# Mutating a minibinder against a Leucobacter helix-turn-helix protein

The target was a helix-turn-helix protein from Leucobacter, or possibly one domain of it.

Target sequence: MLLVRQEIGDVLRDFRLQKGRTLRQVAGDASVALGYLSEVERGQKEASSEILAAVADALDTPLSVILGEVSERLAIVEGLSLPMPSRVPDTVPVELVSGYGSELVTR

The site combined a helical surface, bearing both charged and hydrophobic side chains, with an adjoining loop. A 66-residue minibinder lay across it using two helices and the connection between them.

Starting binder: SNHDREEYREELKRRLKWLKAIYRRAKKRLKKYIEKGMSEESIERIRRQIEIVEEQMEEVREKLAQ

Backbone model:
């Protein structure tokens, strides 16, 4: 949830800046408080789907395009966050006990 | 055991396939960001992510060569 909120905010800010709009202009067009939209862009507030739709409309951008960009950014982050596969030694069943986890035998 | 080694190698191959997909997505997004004039911060972020993917792919390839 926190990660999604930050990505949504970043995407909204990028599209706003790309279109040369101020935070005040977009907040006004979307009928949301300026401070609220500012917090949404910074990832400090989670916007409802209704607010996201209103902001998308204010940006003359389909909500699906905004969410698609969020999805693509998340896919990259999620892919890079996976731990690197590691090999489990096969000769020490007790390695699952904390006191014996350092015994790694060659393959 | 040979069974465990084969499982580890198959996991590495799956990871490399996944990393290649992420790499293609990231490169496509970088091109799109430049074409659409996205912020410098977003372009630099995706460039850094591409570097991380390249490093992870290299690590997986090195492990597969062992």

Every structure and binding outcome described here was computed, not measured. In each round, a script made one mutation in the best design so far, called the reference.

## Round 1: Gln66Glu

After Gln66Glu, the binder was predicted to hold the target about as tightly as the starting design, which remained the reference. Neither glutamine nor glutamate made a lasting target contact at the binder's C-terminus, so the added charge probably had little to act on. Binder Met38 picked up packing against target Asp14, without evident benefit.

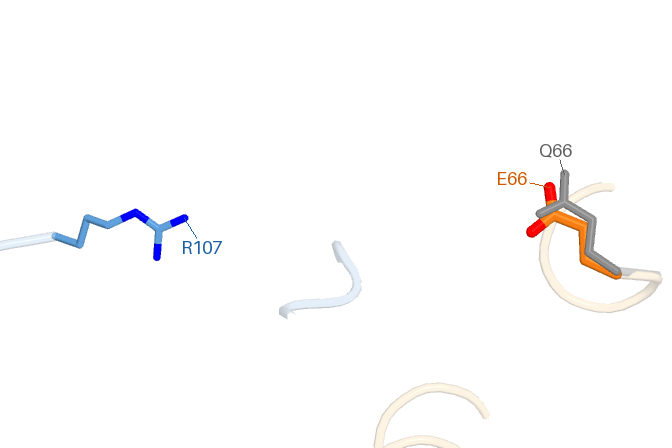
Gln66Glu is shown with target Arg107, with the old side chain in gray, the new one in orange and target residues in blue. Throughout, dashed lines are the polar contacts of just the one model drawn; the text follows the consensus of the predictions, so the two can differ.

## Round 2: Gln56Val

With Gln56Val, the modelled grip was worse, and the mutation was dropped. In the binder's second helix, Gln56 had hydrogen-bonded to the backbone of target Leu80 and packed against Met84. Valine only grazed them, and binder Arg15, Ile22 and Gln49 also lost some packing. Although the patch was hydrophobic, a short, branched side chain apparently lacked the reach to use it.

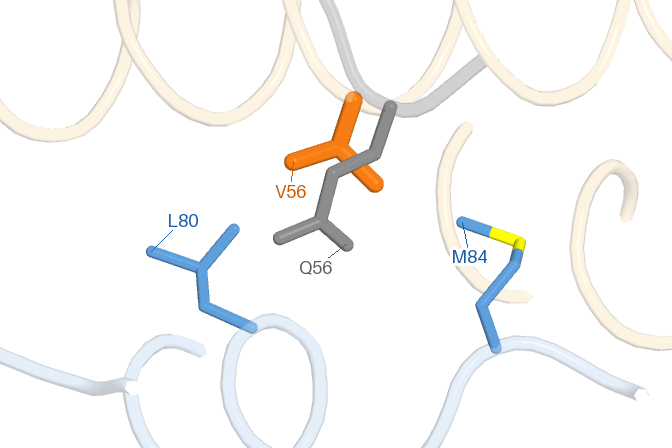
Gln56Val is shown with target Leu80 and Met84.

## Round 3: Arg25Ile

Once Arg25Ile was made, predicted recognition of the target deteriorated, so the reference stood. Arg25, in the binder's first helix, had formed a salt bridge with target Glu72. The mutant could not be placed reliably on the target, leaving its contacts unknown. Isoleucine cannot pair with a carboxylate, which was a plausible reason for the loss.

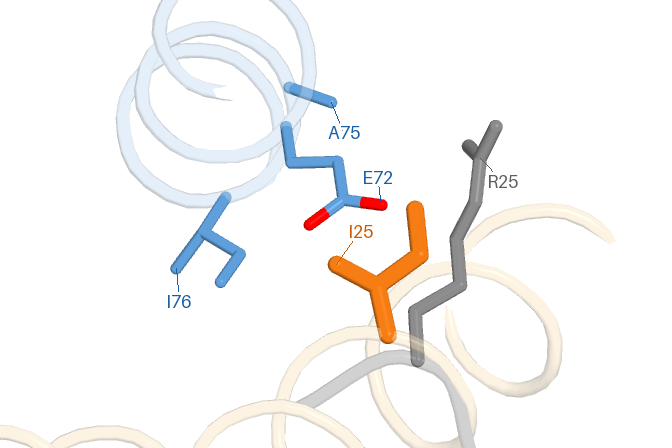
Arg25Ile is shown with target Glu72, Ala75 and Ile76.

## Round 4: Arg15Tyr

Compared with the reference, the binder carrying Arg15Tyr showed a large gain in predicted affinity and became the new reference. From the first helix, Arg15 had packed against target Leu82 and Pro85 and hydrogen-bonded to the Pro83 backbone. Tyrosine bonded to the Leu82 backbone instead and lay along Leu82, Pro83, Met84 and Pro85. Its broad ring likely suited this nonpolar, proline-rich loop better than a flexible, charged chain.

Binder Tyr8 and Trp18 also gained hydrogen bonds to the target backbone at Pro85 and Gly79, respectively, and binder Arg29 reached target Ile76. Binder Ile52 and Gln56 lost their contacts with target Leu80.

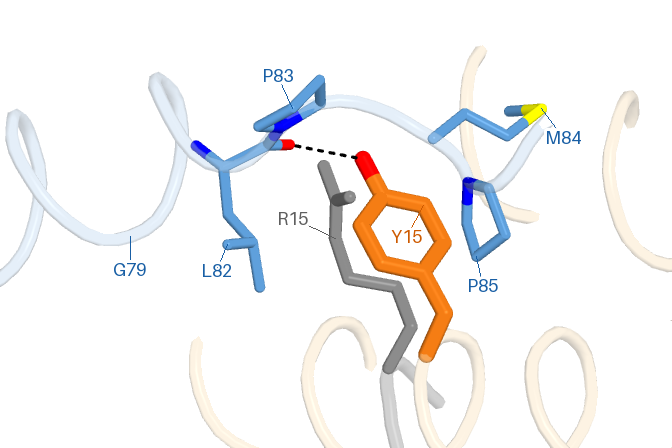
Arg15Tyr is shown with target Gly79, Leu82, Pro83, Met84 and Pro85.

## Round 5: Arg25Tyr

Given Arg25Tyr, computed binding dropped sharply, and the mutation was discarded. Like isoleucine, tyrosine removed the positive charge that had paired with target Glu72, and again no dependable binding arrangement emerged. The bulky ring may have been an additional burden, though the model was too uncertain to show that.

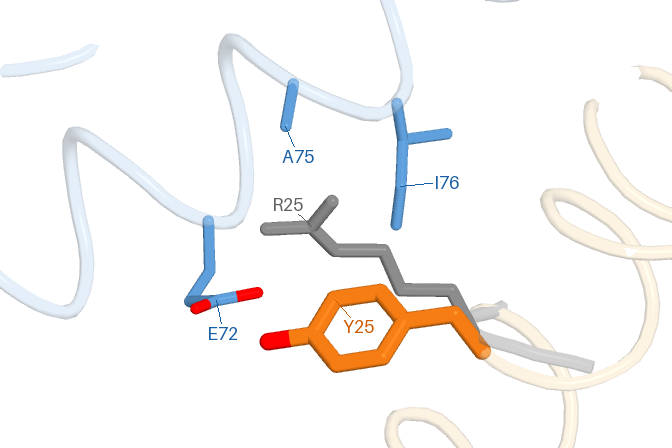
Arg25Tyr, laid onto the earlier design's pose, is shown with target Glu72, Ala75 and Ile76.

## Round 6: Glu59Leu

After Glu59Leu, the binder was expected to hold on more loosely, so Glu59 stayed. Both residues packed against target Met84 from the second helix. Leucine would seem a natural partner for methionine, but it added no new interaction, and the contacts did not explain the decline.

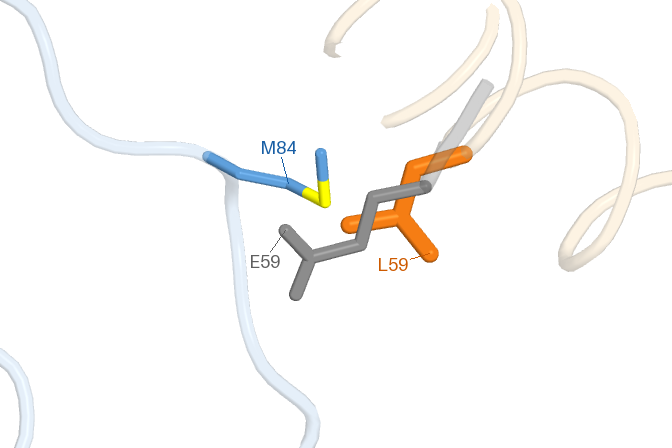
Glu59Leu is shown with target Met84.

## Round 7: Tyr15Lys

With Tyr15Lys, the predicted grip was far worse, and tyrosine was retained. Lysine kept the hydrogen bond to the backbone of target Leu82 but lost the packing from Leu82 through Pro85. The contacts that binder Tyr8, Trp18 and Arg29 had gained in round 4 also vanished, while binder Ile22 gained one with target Ile76. The Leu82 bond alone was apparently insufficient, pointing to the ring's packing as the main contribution.

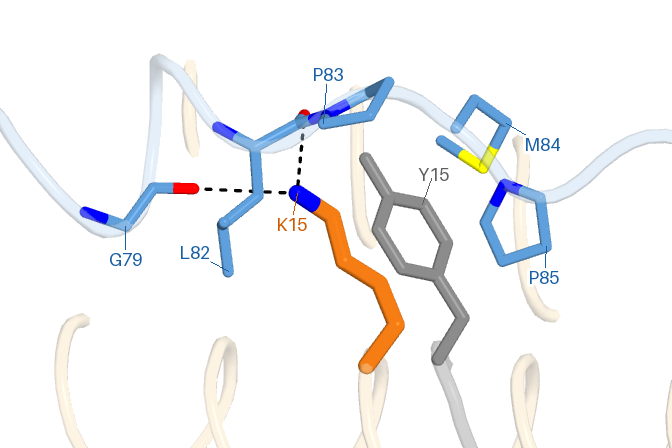
Tyr15Lys is shown with target Gly79, Leu82, Pro83, Met84 and Pro85.

## Round 8: Glu11Ala

When Glu11Ala was made, modelled recognition continued essentially unaltered, as did the reference. Alanine packed against target Pro85 from the first helix just as glutamate had, suggesting that the carboxylate contributed little. Binder Tyr8 lost its hydrogen bond to the Pro85 backbone at no apparent cost.

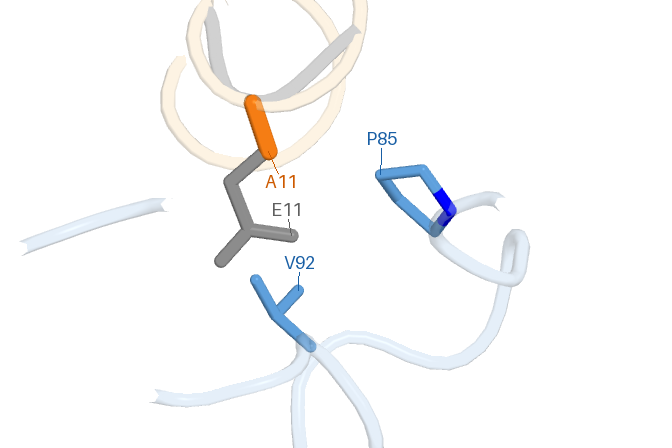
Glu11Ala is shown with target Pro85 and Val92, with the old binder laid onto the new pose.

## Round 9: Ser39His

Relative to the reference, the Ser39His binder showed a loss of predicted affinity and was set aside. Ser39, in the loop between the binder's helices, had hydrogen-bonded to target Asp14. Histidine gave up that bond and rested against target Leu17. A small hydroxyl next to the carboxylate seemed to be worth more than the new packing.

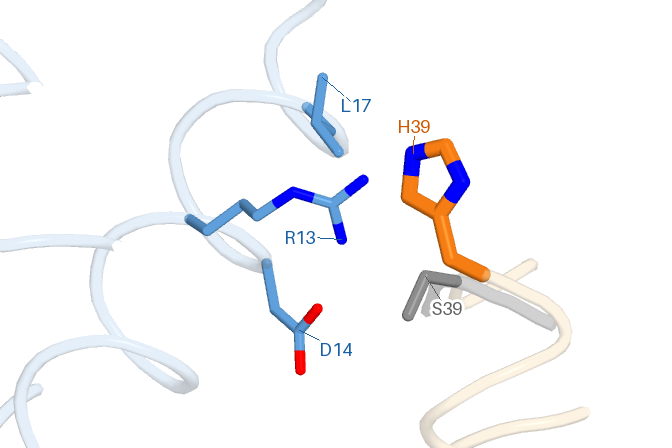
Ser39His is shown with target Arg13, Asp14 and Leu17.

## Round 10: Trp18Gln

Given Trp18Gln, computed binding rose, and this design became the reference. In the binder's first helix, Trp18 had packed against target Gly79 and Leu82 and hydrogen-bonded to the Gly79 backbone. Glutamine kept only the Leu82 packing, and binder Tyr8 lost its bond to the backbone of target Pro85. These losses did not account for an improvement. Perhaps the slimmer side chain was easier to accommodate beside binder Tyr15, but that was only a guess.

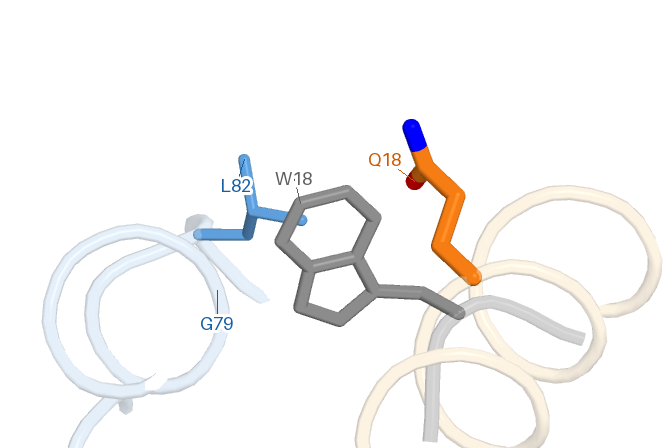
Trp18Gln is shown with target Gly79 and Leu82.

## Round 11: Arg25Lys

After Arg25Lys, the binder was predicted to hold on about as tightly as the reference, so arginine stayed. Lysine preserved the salt bridge with target Glu72 and added packing against Ala75 and Ile76. Together with the isoleucine and tyrosine results, this suggested that the position needed a positive charge on a long side chain, and that either basic residue could supply it.

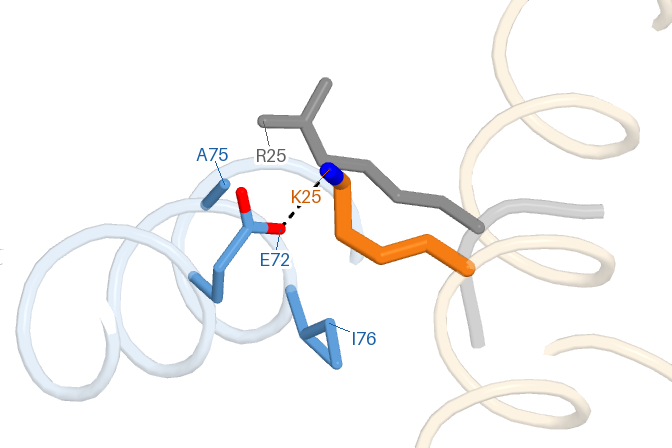
Arg25Lys is shown with target Glu72, Ala75 and Ile76.

## Round 12: Arg45Glu

With Arg45Glu, the modelled grip was worse, and the mutation was not kept. From the second helix, Arg45 had formed a salt bridge with target Glu7 while sitting near the like charge of target Arg73. Glutamate found no stable partner, not even Arg73, and a backbone hydrogen bond between binder Lys36 and target Gln18 disappeared. Losing the bridge probably outweighed any relief from repulsion.

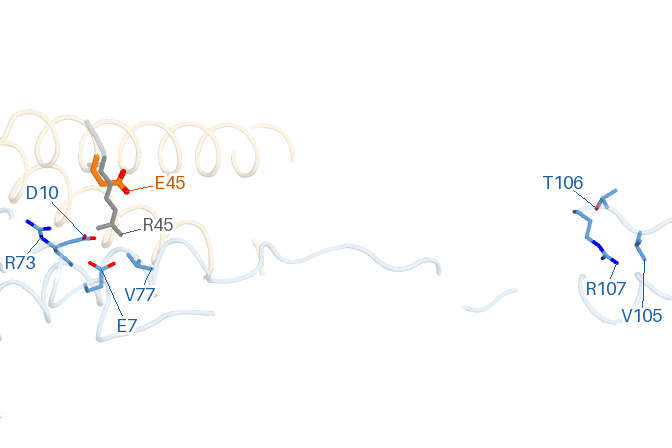
Arg45Glu is shown with target residues including Glu7, Asp10, Arg73 and Val77.

## Round 13: Tyr15Ser

Once Tyr15Ser was made, predicted recognition deteriorated severely, leaving the reference in place. No trustworthy pose was found for the mutant. Serine retained a hydroxyl but was presumably too small to cover target Leu82 through Pro85, in keeping with the importance of tyrosine's ring.

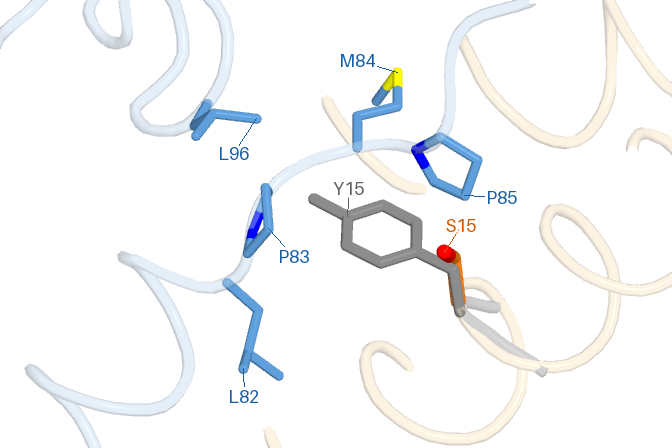
Tyr15Ser, laid onto the earlier design's pose, is shown with target Leu82, Pro83, Met84, Pro85 and Leu96.

## Round 14: Tyr33Leu

Against the reference, the binder carrying Tyr33Leu showed no real change in predicted affinity and was not adopted. Tyr33, late in the first helix, had hydrogen-bonded to target Glu69 and Arg73 and packed against Glu69. Leucine hardly reached either, and binder Lys36 lost its bond to target Gln18. However, binder Ile46 gained packing against target Ile76, and binder Arg45 no longer sat close to Arg73. Either these shifts compensated, or the tyrosine's bonds had been worth little.

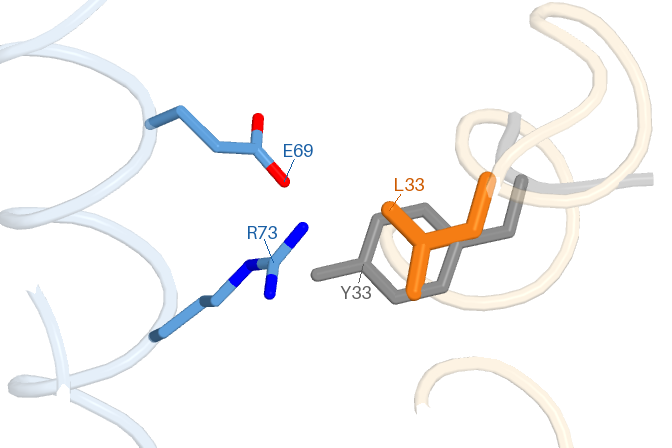
Tyr33Leu is shown with target Glu69 and Arg73.

## Round 15: Ala26His

Given Ala26His, computed binding fell steeply, and alanine was retained. Ala26, in the first helix, had only brushed target Ile76, yet the mutant had no convincing pose. The light contact may have concealed a tight space with no room for an imidazole ring, although a clash was not established.

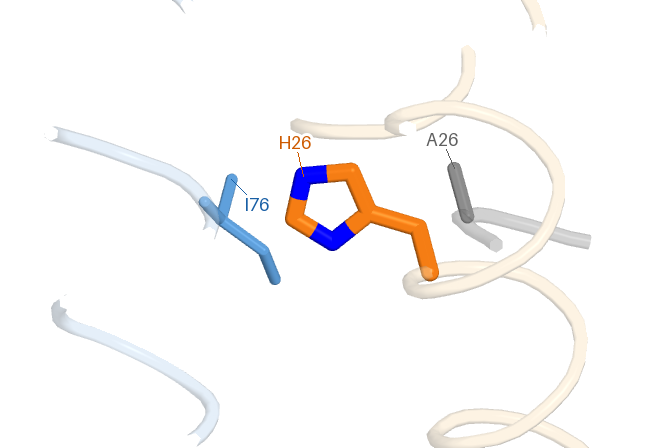
Ala26His is shown with target Ile76.

## Round 16: Arg45Met

After Arg45Met, the binder was expected to hold on more loosely than the reference, so Arg45 stayed. Methionine lost the salt bridge with target Glu7 and made no persistent contact in its place. Since neutral and acidic replacements both fared worse, the missing positive charge was the likeliest common cause.

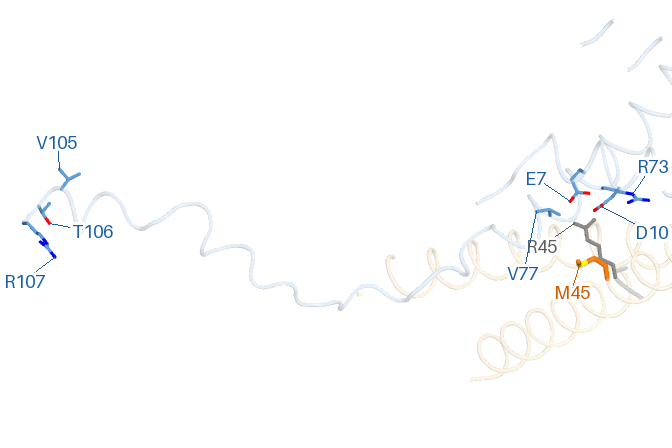
Arg45Met is shown with target residues including Glu7, Asp10, Arg73 and Val77.

## The resulting design

The best design overall carried Arg15Tyr and Trp18Gln. It had a confidently modelled interface and was predicted to bind far better than the starting binder.

Final binder: SNHDREEYREELKRYLKQLKAIYRRAKKRLKKYIEKGMSEESIERIRRQIEIVEEQMEEVREKLAQ

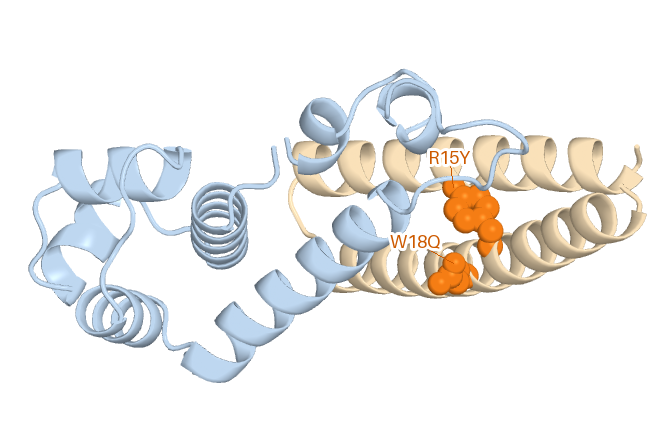
The whole final complex is shown with the target in pale blue, the binder in pale orange and the side chains that differ from the start as orange spheres.

## What this target wants from a binder

Above all, the predictions favored a broad aromatic side chain at binder position 15, lying along the target loop from Leu82 to Pro85. Tyrosine far outperformed arginine, lysine and serine. Nearby, glutamine was preferred to tryptophan at binder position 18, for reasons that remained unclear.

On the target's helices, the predictions favored specific partners for acidic residues: arginine or lysine at binder position 25 for Glu72, arginine at 45 for Glu7, and serine at 39 for Asp14. Binder positions 11, 33 and 66 each tolerated the one substitution tried.

The changes to avoid, according to the models, were removing those charges or the serine's hydroxyl, and replacing the small binder Ala26 with something as bulky as histidine. Hydrophobicity alone was no guide around target Leu80 and Met84, where binder Gln56 and Glu59 were predicted to do better than valine and leucine, respectively.